The target is a protein annotated as bacterio-opsin linked product, and the chain used here may be just one domain of it.

Target sequence: MSDEEPEPGDEPSAAGADPFAASDAVVVAADPESVFAFLDDPANHAAITPGLTDVRDVEPLANGGKRLSYTYRMAGIGIDGEIVQTVHEPPERHAFELRGRLTGTIDLRLDPVDGGTKLTYAATYDLPENALTRVGAPVIRRFNERQLRAALENVAAEFGAGE

Its site combines a largely hydrophobic helical surface with neighboring strands and loops, bordered by arginines. The starting design, a 69-residue minibinder, meets it with helices 2 and 3.

Starting sequence: SPEEVRRNPSYRRYKRLHDEEVRKLERRLAEAEARGDEEAASRARFKIKVLRFILINAYQYIKLELESQ

This is the structural model for those sequences.
């Protein structure tokens, strides 16, 4: 006999109605191959991502990408998860899925431009459906936008800003 | 100041709803643990973490709004 959750509203039927998405870009003074290689190293990717301090269990995939486990920490709260790199197309595109309790996608595109590379970083995160996560969605979106901007500025610091 | 954020009407309303939902989830967590249902326990723990994460960010959002006035 199951005495697990009996509430009909606990299952997300509208889970995709308000996904958190953020996208931003920076131009850096390096060629796409250099920027891609830097970010393709999980240690470097973690180093430019505020809050991401633990990357482990890194395994190569047939597409040349990797799968790995991570811990993301903010204000003492840790979220564990897994990343699977689903697109690995050097030097122009790197995409991966977040797996585990937190799900989502991250997509990096590298376009050659005058003076270097335009790096576009897009992220979408799925949160558990309930009334409070819906009310809090704009707060989380703002947090994600700030974190994404900080990560892009950290990449620019590695290479110098482009034109 | 911390007191200005805590007195903010939107923050106070959200905090009250937050505390009620967390208490509900904590009871469900305790029940799952008592029966050894680790999948249900894991789901409840994650939901509590998400709610706490949102509350922390709601506090910071209100703080920044007040500081920009």
């Amino acid at each position: 006999m199951s005495d697990e959750e009996p509430e009909p509203g606990d299952e997300p039927s509208a889970a995709g109605a308000d996904p958190f998405a953020a996208s931003d870009a920076v131009v850096v003074a390096a060629d796409p191959e250099s920027v891609f290689a830097f970010l393709d190293d999980p240690a470097n990717h973690a180093a430019i991502t505020p809050g991401l301090t633990d990357v482990r269990d890194v395994e190569p995939l047939a597409n040349g990408g990797k799968r790995l486990s991570y811990t993301y920490r903010m204000a003492g709260i840790g979220i564990d998860g897994e990343i699977v790199q689903t697109v690995h197309e050097p030097p122009e595109r790197h995409a991966f899925e977040l797996r585990g309790r937190l799900t989502g996608t991250i997509d990096l595109r590298l376009d050659p431009v005058d003076g270097g590379t335009k790096l576009t970083y897009a992220a979408t995160y799925d949160l558990p459906e309930n009334a409070l996560t819906r009310v809090g969605a704009p707060v989380i979106r703002r947090f994600n936008e700030r974190q994404l901007r900080a990560a892009l500025e950290n990449v620019a610091a590695e290479f110098g800003a482009g034109e | 100041s911390p007191e200005e954020v805590r007195r903010n009407p939107s923050y106070r309303r959200y905090k009250r709803l937050h505390d009620e939902e967390v208490r509900k989830l904590e009871r469900r967590l305790a029940e799952a643990e008592a029966r050894g249902d680790e999948e249900a326990a894991s789901r409840a723990r994650f939901k509590i973490k998400v709610l706490r994460f949102i509350l922390i960010n709601a506090y910071q959002y209100i703080k920044l709004e007040l500081e920009s006035q």

None of these binders has been made or tested, so every structure and binding effect is a prediction. Each mutant carries a change in the binder and is compared with the parent, the best design up to that point.

## Position 64

What does Leu64→Glu do on helix 3?

Result: Predicted binding is improved. Leucine only grazes target Arg142 and Arg146, whereas glutamate forms salt bridges with them, so matching their positive charge is the likely benefit. Binder Glu65 also pairs with target Arg142. The change is carried forward.

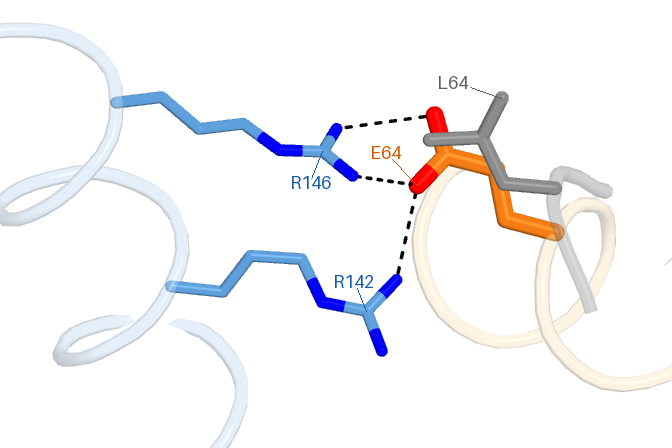
Leu64→Glu beside target Arg142 and Arg146, with the old side chain gray, the new one orange and target residues blue. In every panel, a dashed line is a polar contact in that particular model; a bond that most other predictions lack is treated as absent in the text.

## Position 61

Does removing a hydroxyl with Tyr61→Phe matter?

Result: The mutant is a better predicted binder. On helix 3, tyrosine lies against target Pro138, Val139 and Arg142. Phenylalanine gives up Pro138 but adds target Phe143 and Arg146, suggesting that a wholly nonpolar ring settles better here. This mutant becomes the parent.

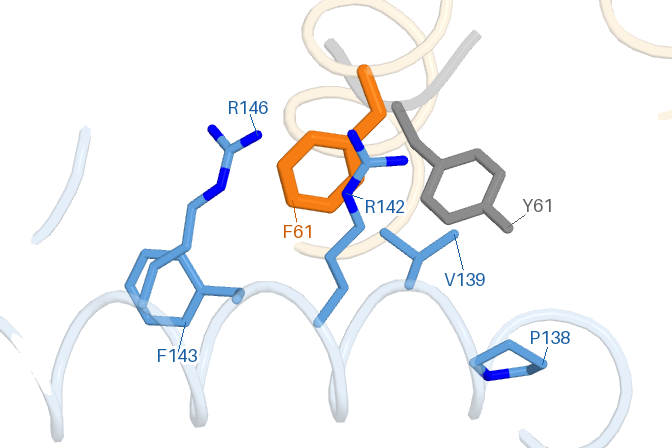
Tyr61→Phe with target Pro138, Val139, Arg142, Phe143 and Arg146.

## Position 46

How does Phe46→Asp fare, earlier in helix 3?

Result: It is predicted to weaken binding. The ring contacts target Ile79, Arg101, Leu102 and Pro128. Aspartate keeps only Arg101, and the binder shifts on the target. A new salt bridge to that arginine apparently cannot repay the lost hydrophobic packing, and Phe46 stays.

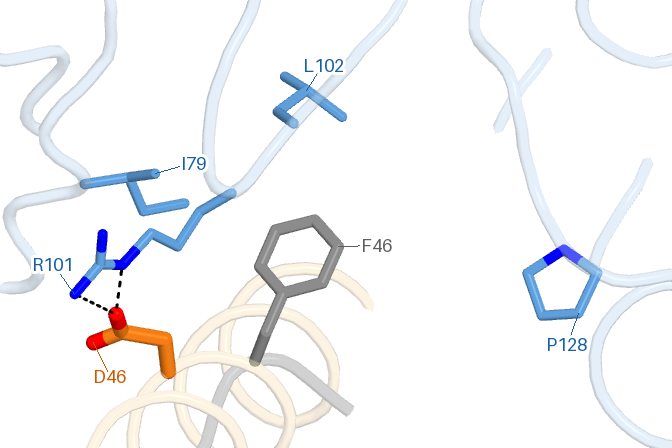
Phe46→Asp with target Ile79, Arg101, Leu102 and Pro128.

## Position 51

What follows from shortening a helix 3 side chain with Leu51→Ala?

Result: The change is computed to be favorable. Leucine rests against target Leu132, which alanine hardly reaches. Meanwhile, binder Arg13 and Leu17 gain contact with target Val135, and binder Tyr14 trades target Leu132 for Val139. The smaller residue may let helix 2 sit more comfortably. Ala51 joins the parent.

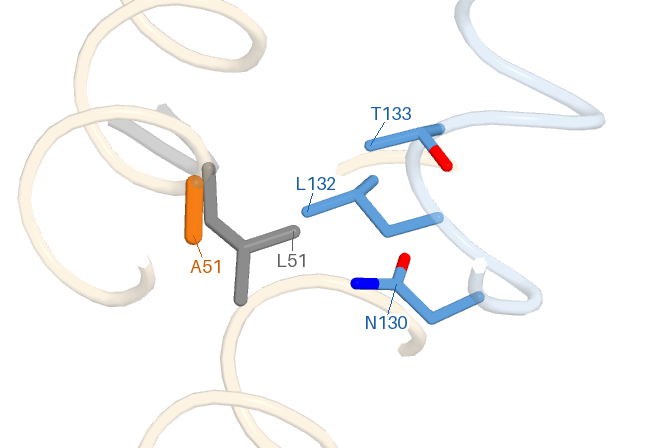
Leu51→Ala with target Asn130, Leu132 and Thr133.

## Histidine at 51

What if Ala51→His places a polar ring there?

Result: Predicted binding is greatly reduced. Histidine reaches further than alanine, hydrogen-bonding to target Asn130 and touching Leu132, but the helix 2 contacts just gained with target Val135 and Val139 disappear. The local gains may come at the expense of the wider fit. Ala51 remains.

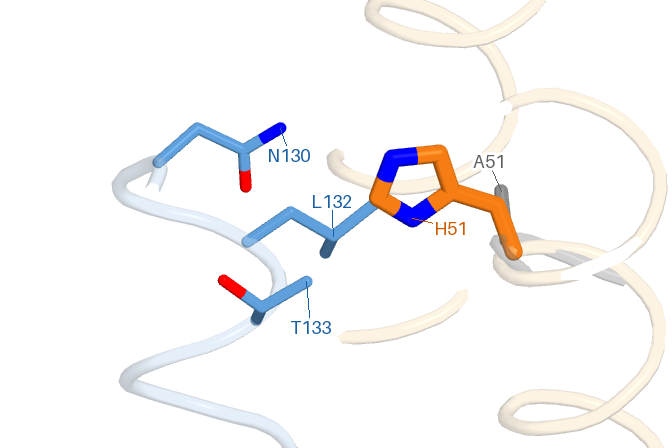
Ala51→His with target Asn130, Leu132 and Thr133.

## Position 18

How does helix 2 respond to His18→Phe?

Result: Predicted binding is essentially unchanged. Histidine brushes target Leu132, and phenylalanine makes fuller contact with it. The nonpolar pairing is chemically reasonable but brings no clear advantage, so the parent keeps His18.

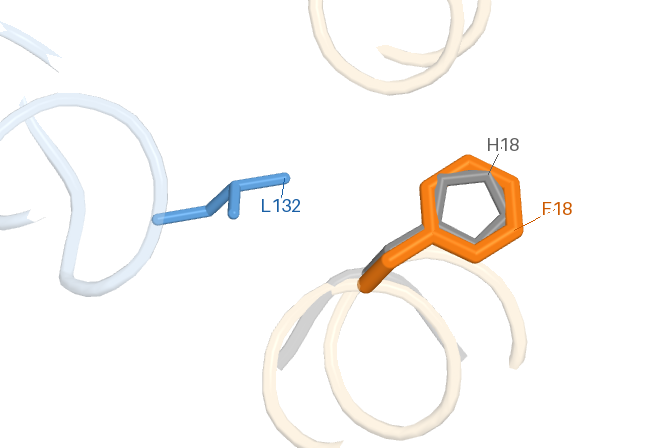
His18→Phe beside target Leu132.

## Aspartate at 51

What is the effect of a short acidic side chain, Ala51→Asp?

Result: This is a far poorer predicted binder. It cannot be placed reliably on the target, so its contacts are unknown. Alanine sits near target Leu132, where shielding a charge from water would plausibly be costly. The change is dropped.

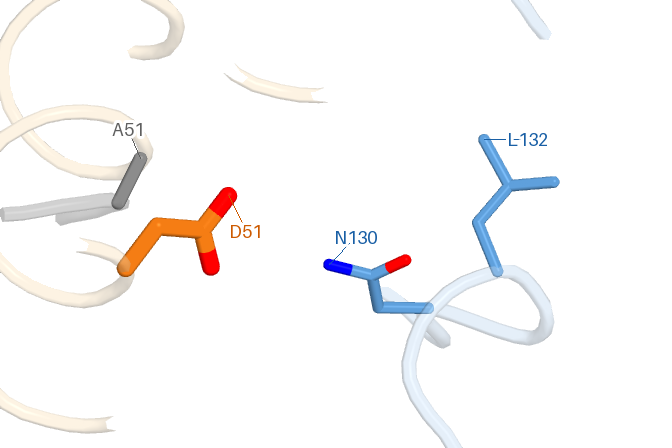
Ala51→Asp with target Asn130 and Leu132.

## Glutamine at 51

What about an uncharged amide, Ala51→Gln?

Result: The mutant is expected to be a weaker binder. Glutamine engages target Leu132 more than alanine does, and binder Tyr14 and His18 also gather against that leucine, but Tyr14 loses target Val139. A longer, polar group may fit this hydrophobic spot less well. Alanine is retained.

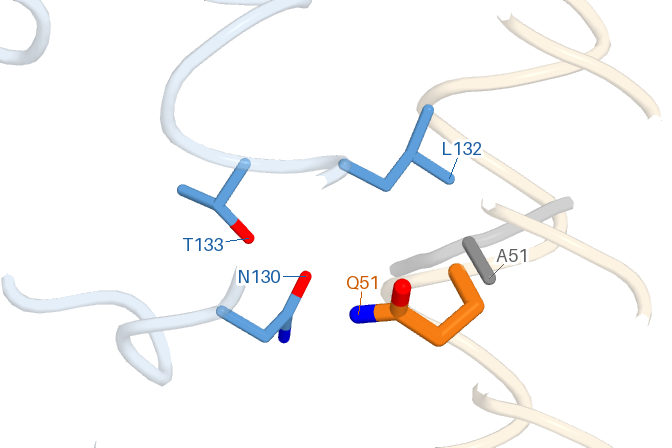
Ala51→Gln with target Asn130, Leu132 and Thr133.

## Position 58

Does Ala58→Val make a difference on helix 3?

Result: Predicted binding stays about the same. Valine meets target Val139, which alanine only skims, while binder Tyr14 leaves Val139 for target Leu132. Gains and losses across the interface may cancel, and the parent stands.

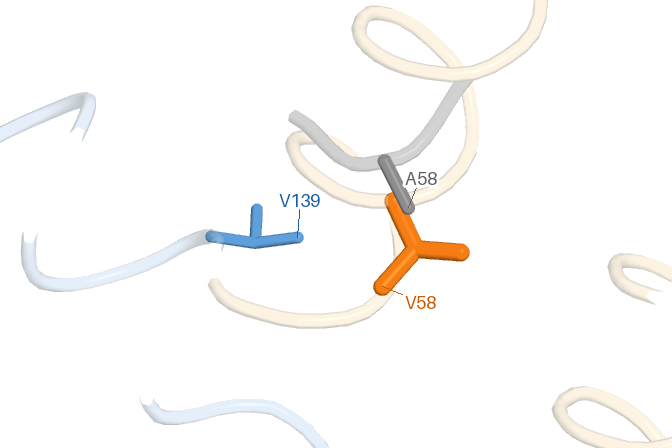
Ala58→Val beside target Val139.

## Position 13

What happens when Arg13→Phe swaps a charge for a ring on helix 2?

Result: The change is computed to be strongly unfavorable. Either side chain contacts target Val135, and elsewhere binder Phe61 loses touch with target Arg146. These modest differences do not explain so large an effect. Arg13 stays.

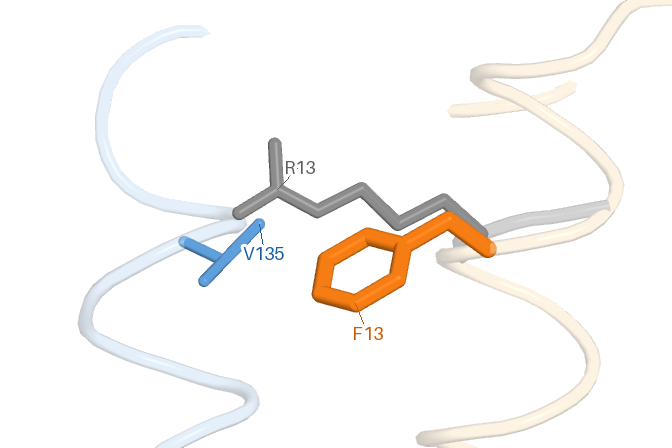
Arg13→Phe beside target Val135.

## Glutamate at 51

How does the longer acid fare in Ala51→Glu?

Result: It is predicted to weaken binding sharply. No dependable bound arrangement emerges. As with aspartate, the likely difficulty is a carboxylate replacing a methyl group next to target Leu132. The parent is kept.

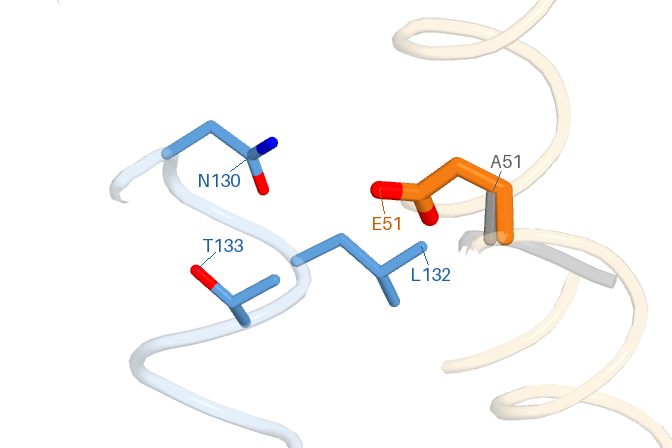
Ala51→Glu superimposed on the parent's pose, with target Asn130, Leu132 and Thr133.

## Glutamate at 18

What does His18→Glu do?

Result: The mutant is expected to be a much weaker binder. Its position on the target is too uncertain to assign contacts. Since histidine and phenylalanine are both accommodated beside target Leu132, the negative charge or the loss of a ring may be responsible. His18 remains.

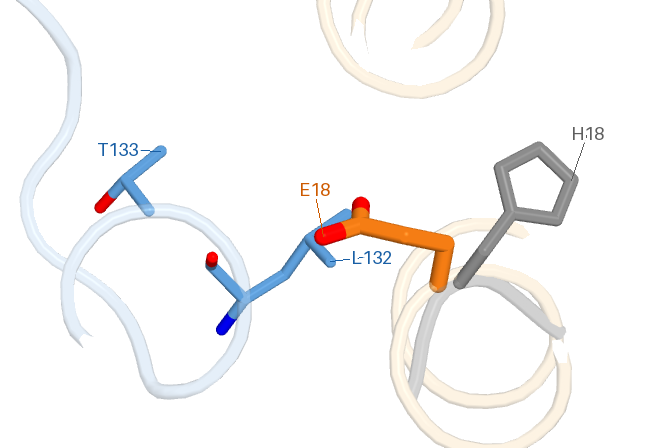
His18→Glu superimposed on the parent's pose, with target Leu132 and Thr133.

## Phenylalanine at 51

How is a large nonpolar ring received in Ala51→Phe?

Result: Predicted binding is reduced. Unlike alanine, the ring spreads over target Asn130, Leu132 and Thr133, but binder Arg13, Tyr14 and Glu21 lose target Val135, Val139 and Asn130, respectively. Bulk probably disturbs helix 2, although the larger penalties for histidine and the acids suggest that polarity matters too. Ala51 is kept.

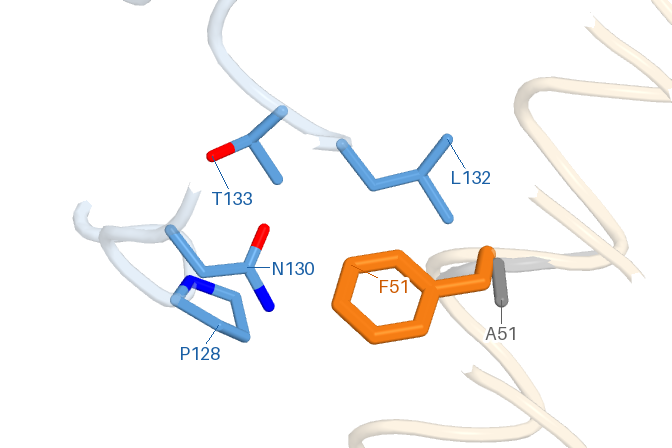
Ala51→Phe with target Pro128, Asn130, Leu132 and Thr133.

## Position 39

Does side-chain length matter in Glu39→Asp, near the start of helix 3?

Result: Predicted binding is comparable to the parent's. Both acids form a salt bridge with target Arg101, and the mutant adds a backbone hydrogen bond to it. Either length seems to serve, so Glu39 stays.

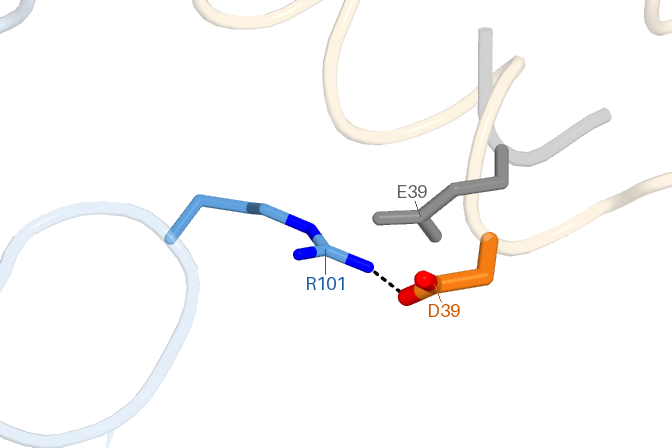
Glu39→Asp beside target Arg101.

## Position 21

What comes of reversing a helix 2 charge with Glu21→Lys?

Result: The mutant is a poorer predicted binder. Lysine preserves glutamate's contact with target Asn130 and adds a salt bridge to Asp3, near the target's acidic amino terminus. The contacts do not account for the decline. The change is not adopted.

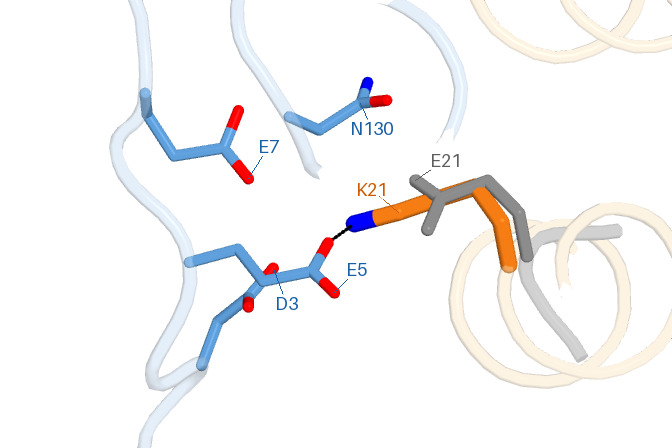
Glu21→Lys with target Asp3, Glu5, Glu7 and Asn130.

## Isoleucine at 13

How does a branched aliphatic residue behave in Arg13→Ile?

Result: There is little or no change in predicted binding. Isoleucine makes only glancing contact with target Val135, against which arginine rests. Neither the positive charge nor that close contact appears essential. The parent retains Arg13.

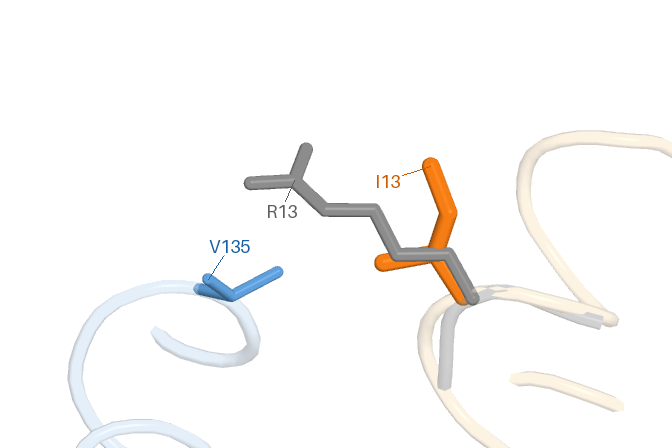
Arg13→Ile beside target Val135.

## Alanine at 46

What does trimming the ring with Phe46→Ala do?

Result: It is predicted to weaken binding greatly. Alanine still touches target Arg101 but loses Leu102 and Pro128, and the contacts of binder helix 2 rearrange. Like aspartate, it gives up the ring's packing, and it offers no salt bridge in return, which may explain the larger penalty. Phe46 stays.

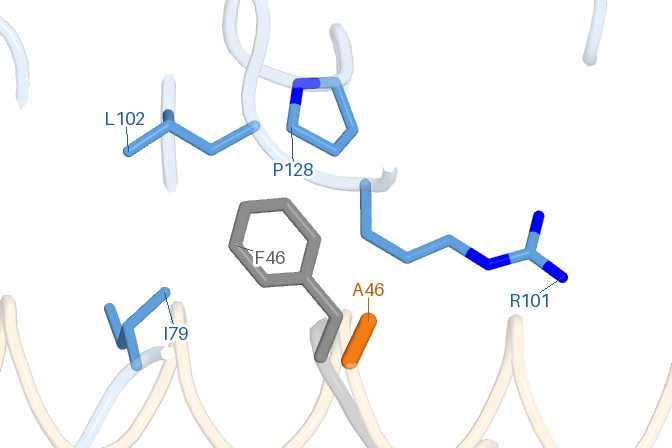
Phe46→Ala with target Ile79, Arg101, Leu102 and Pro128.

## What does this target want from a binder?

The best design in the series is Leu51→Ala/Tyr61→Phe/Leu64→Glu, a far better predicted binder than the start, with a confidently modelled interface.

Final sequence: SPEEVRRNPSYRRYKRLHDEEVRKLERRLAEAEARGDEEAASRARFKIKVARFILINAYQFIKEELESQ

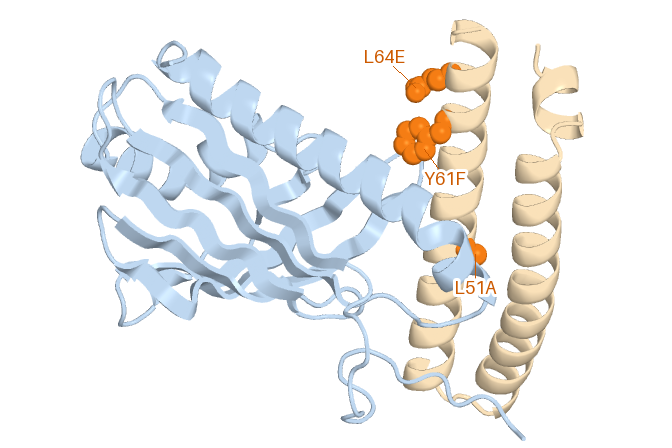
The whole final complex, with the target pale blue, the binder pale orange and side chains that differ from the start as orange spheres.

The predictions favor a hydrophobic face on binder helix 3 with acids at either end. Binder Phe46 covers target Arg101, Leu102 and Pro128, and replacing it with alanine or aspartate is costly. At binder position 61, phenylalanine is preferred to tyrosine against target Val139 and Phe143. Binder Glu64 complements target Arg142 and Arg146, while either acid at position 39 pairs with target Arg101. In the middle, binder Phe53, Ile54 and Ile56 contact nonpolar target residues including Met74, Ile140 and Ile77, though no mutant probes them.

Near target Leu132, the predictions favor a small nonpolar residue at binder position 51, where alanine outperforms every alternative tried, even those making more contact. They argue most strongly against acids or histidine at 51, glutamate at 18, phenylalanine at 13 and alanine at 46, and also against lysine at 21.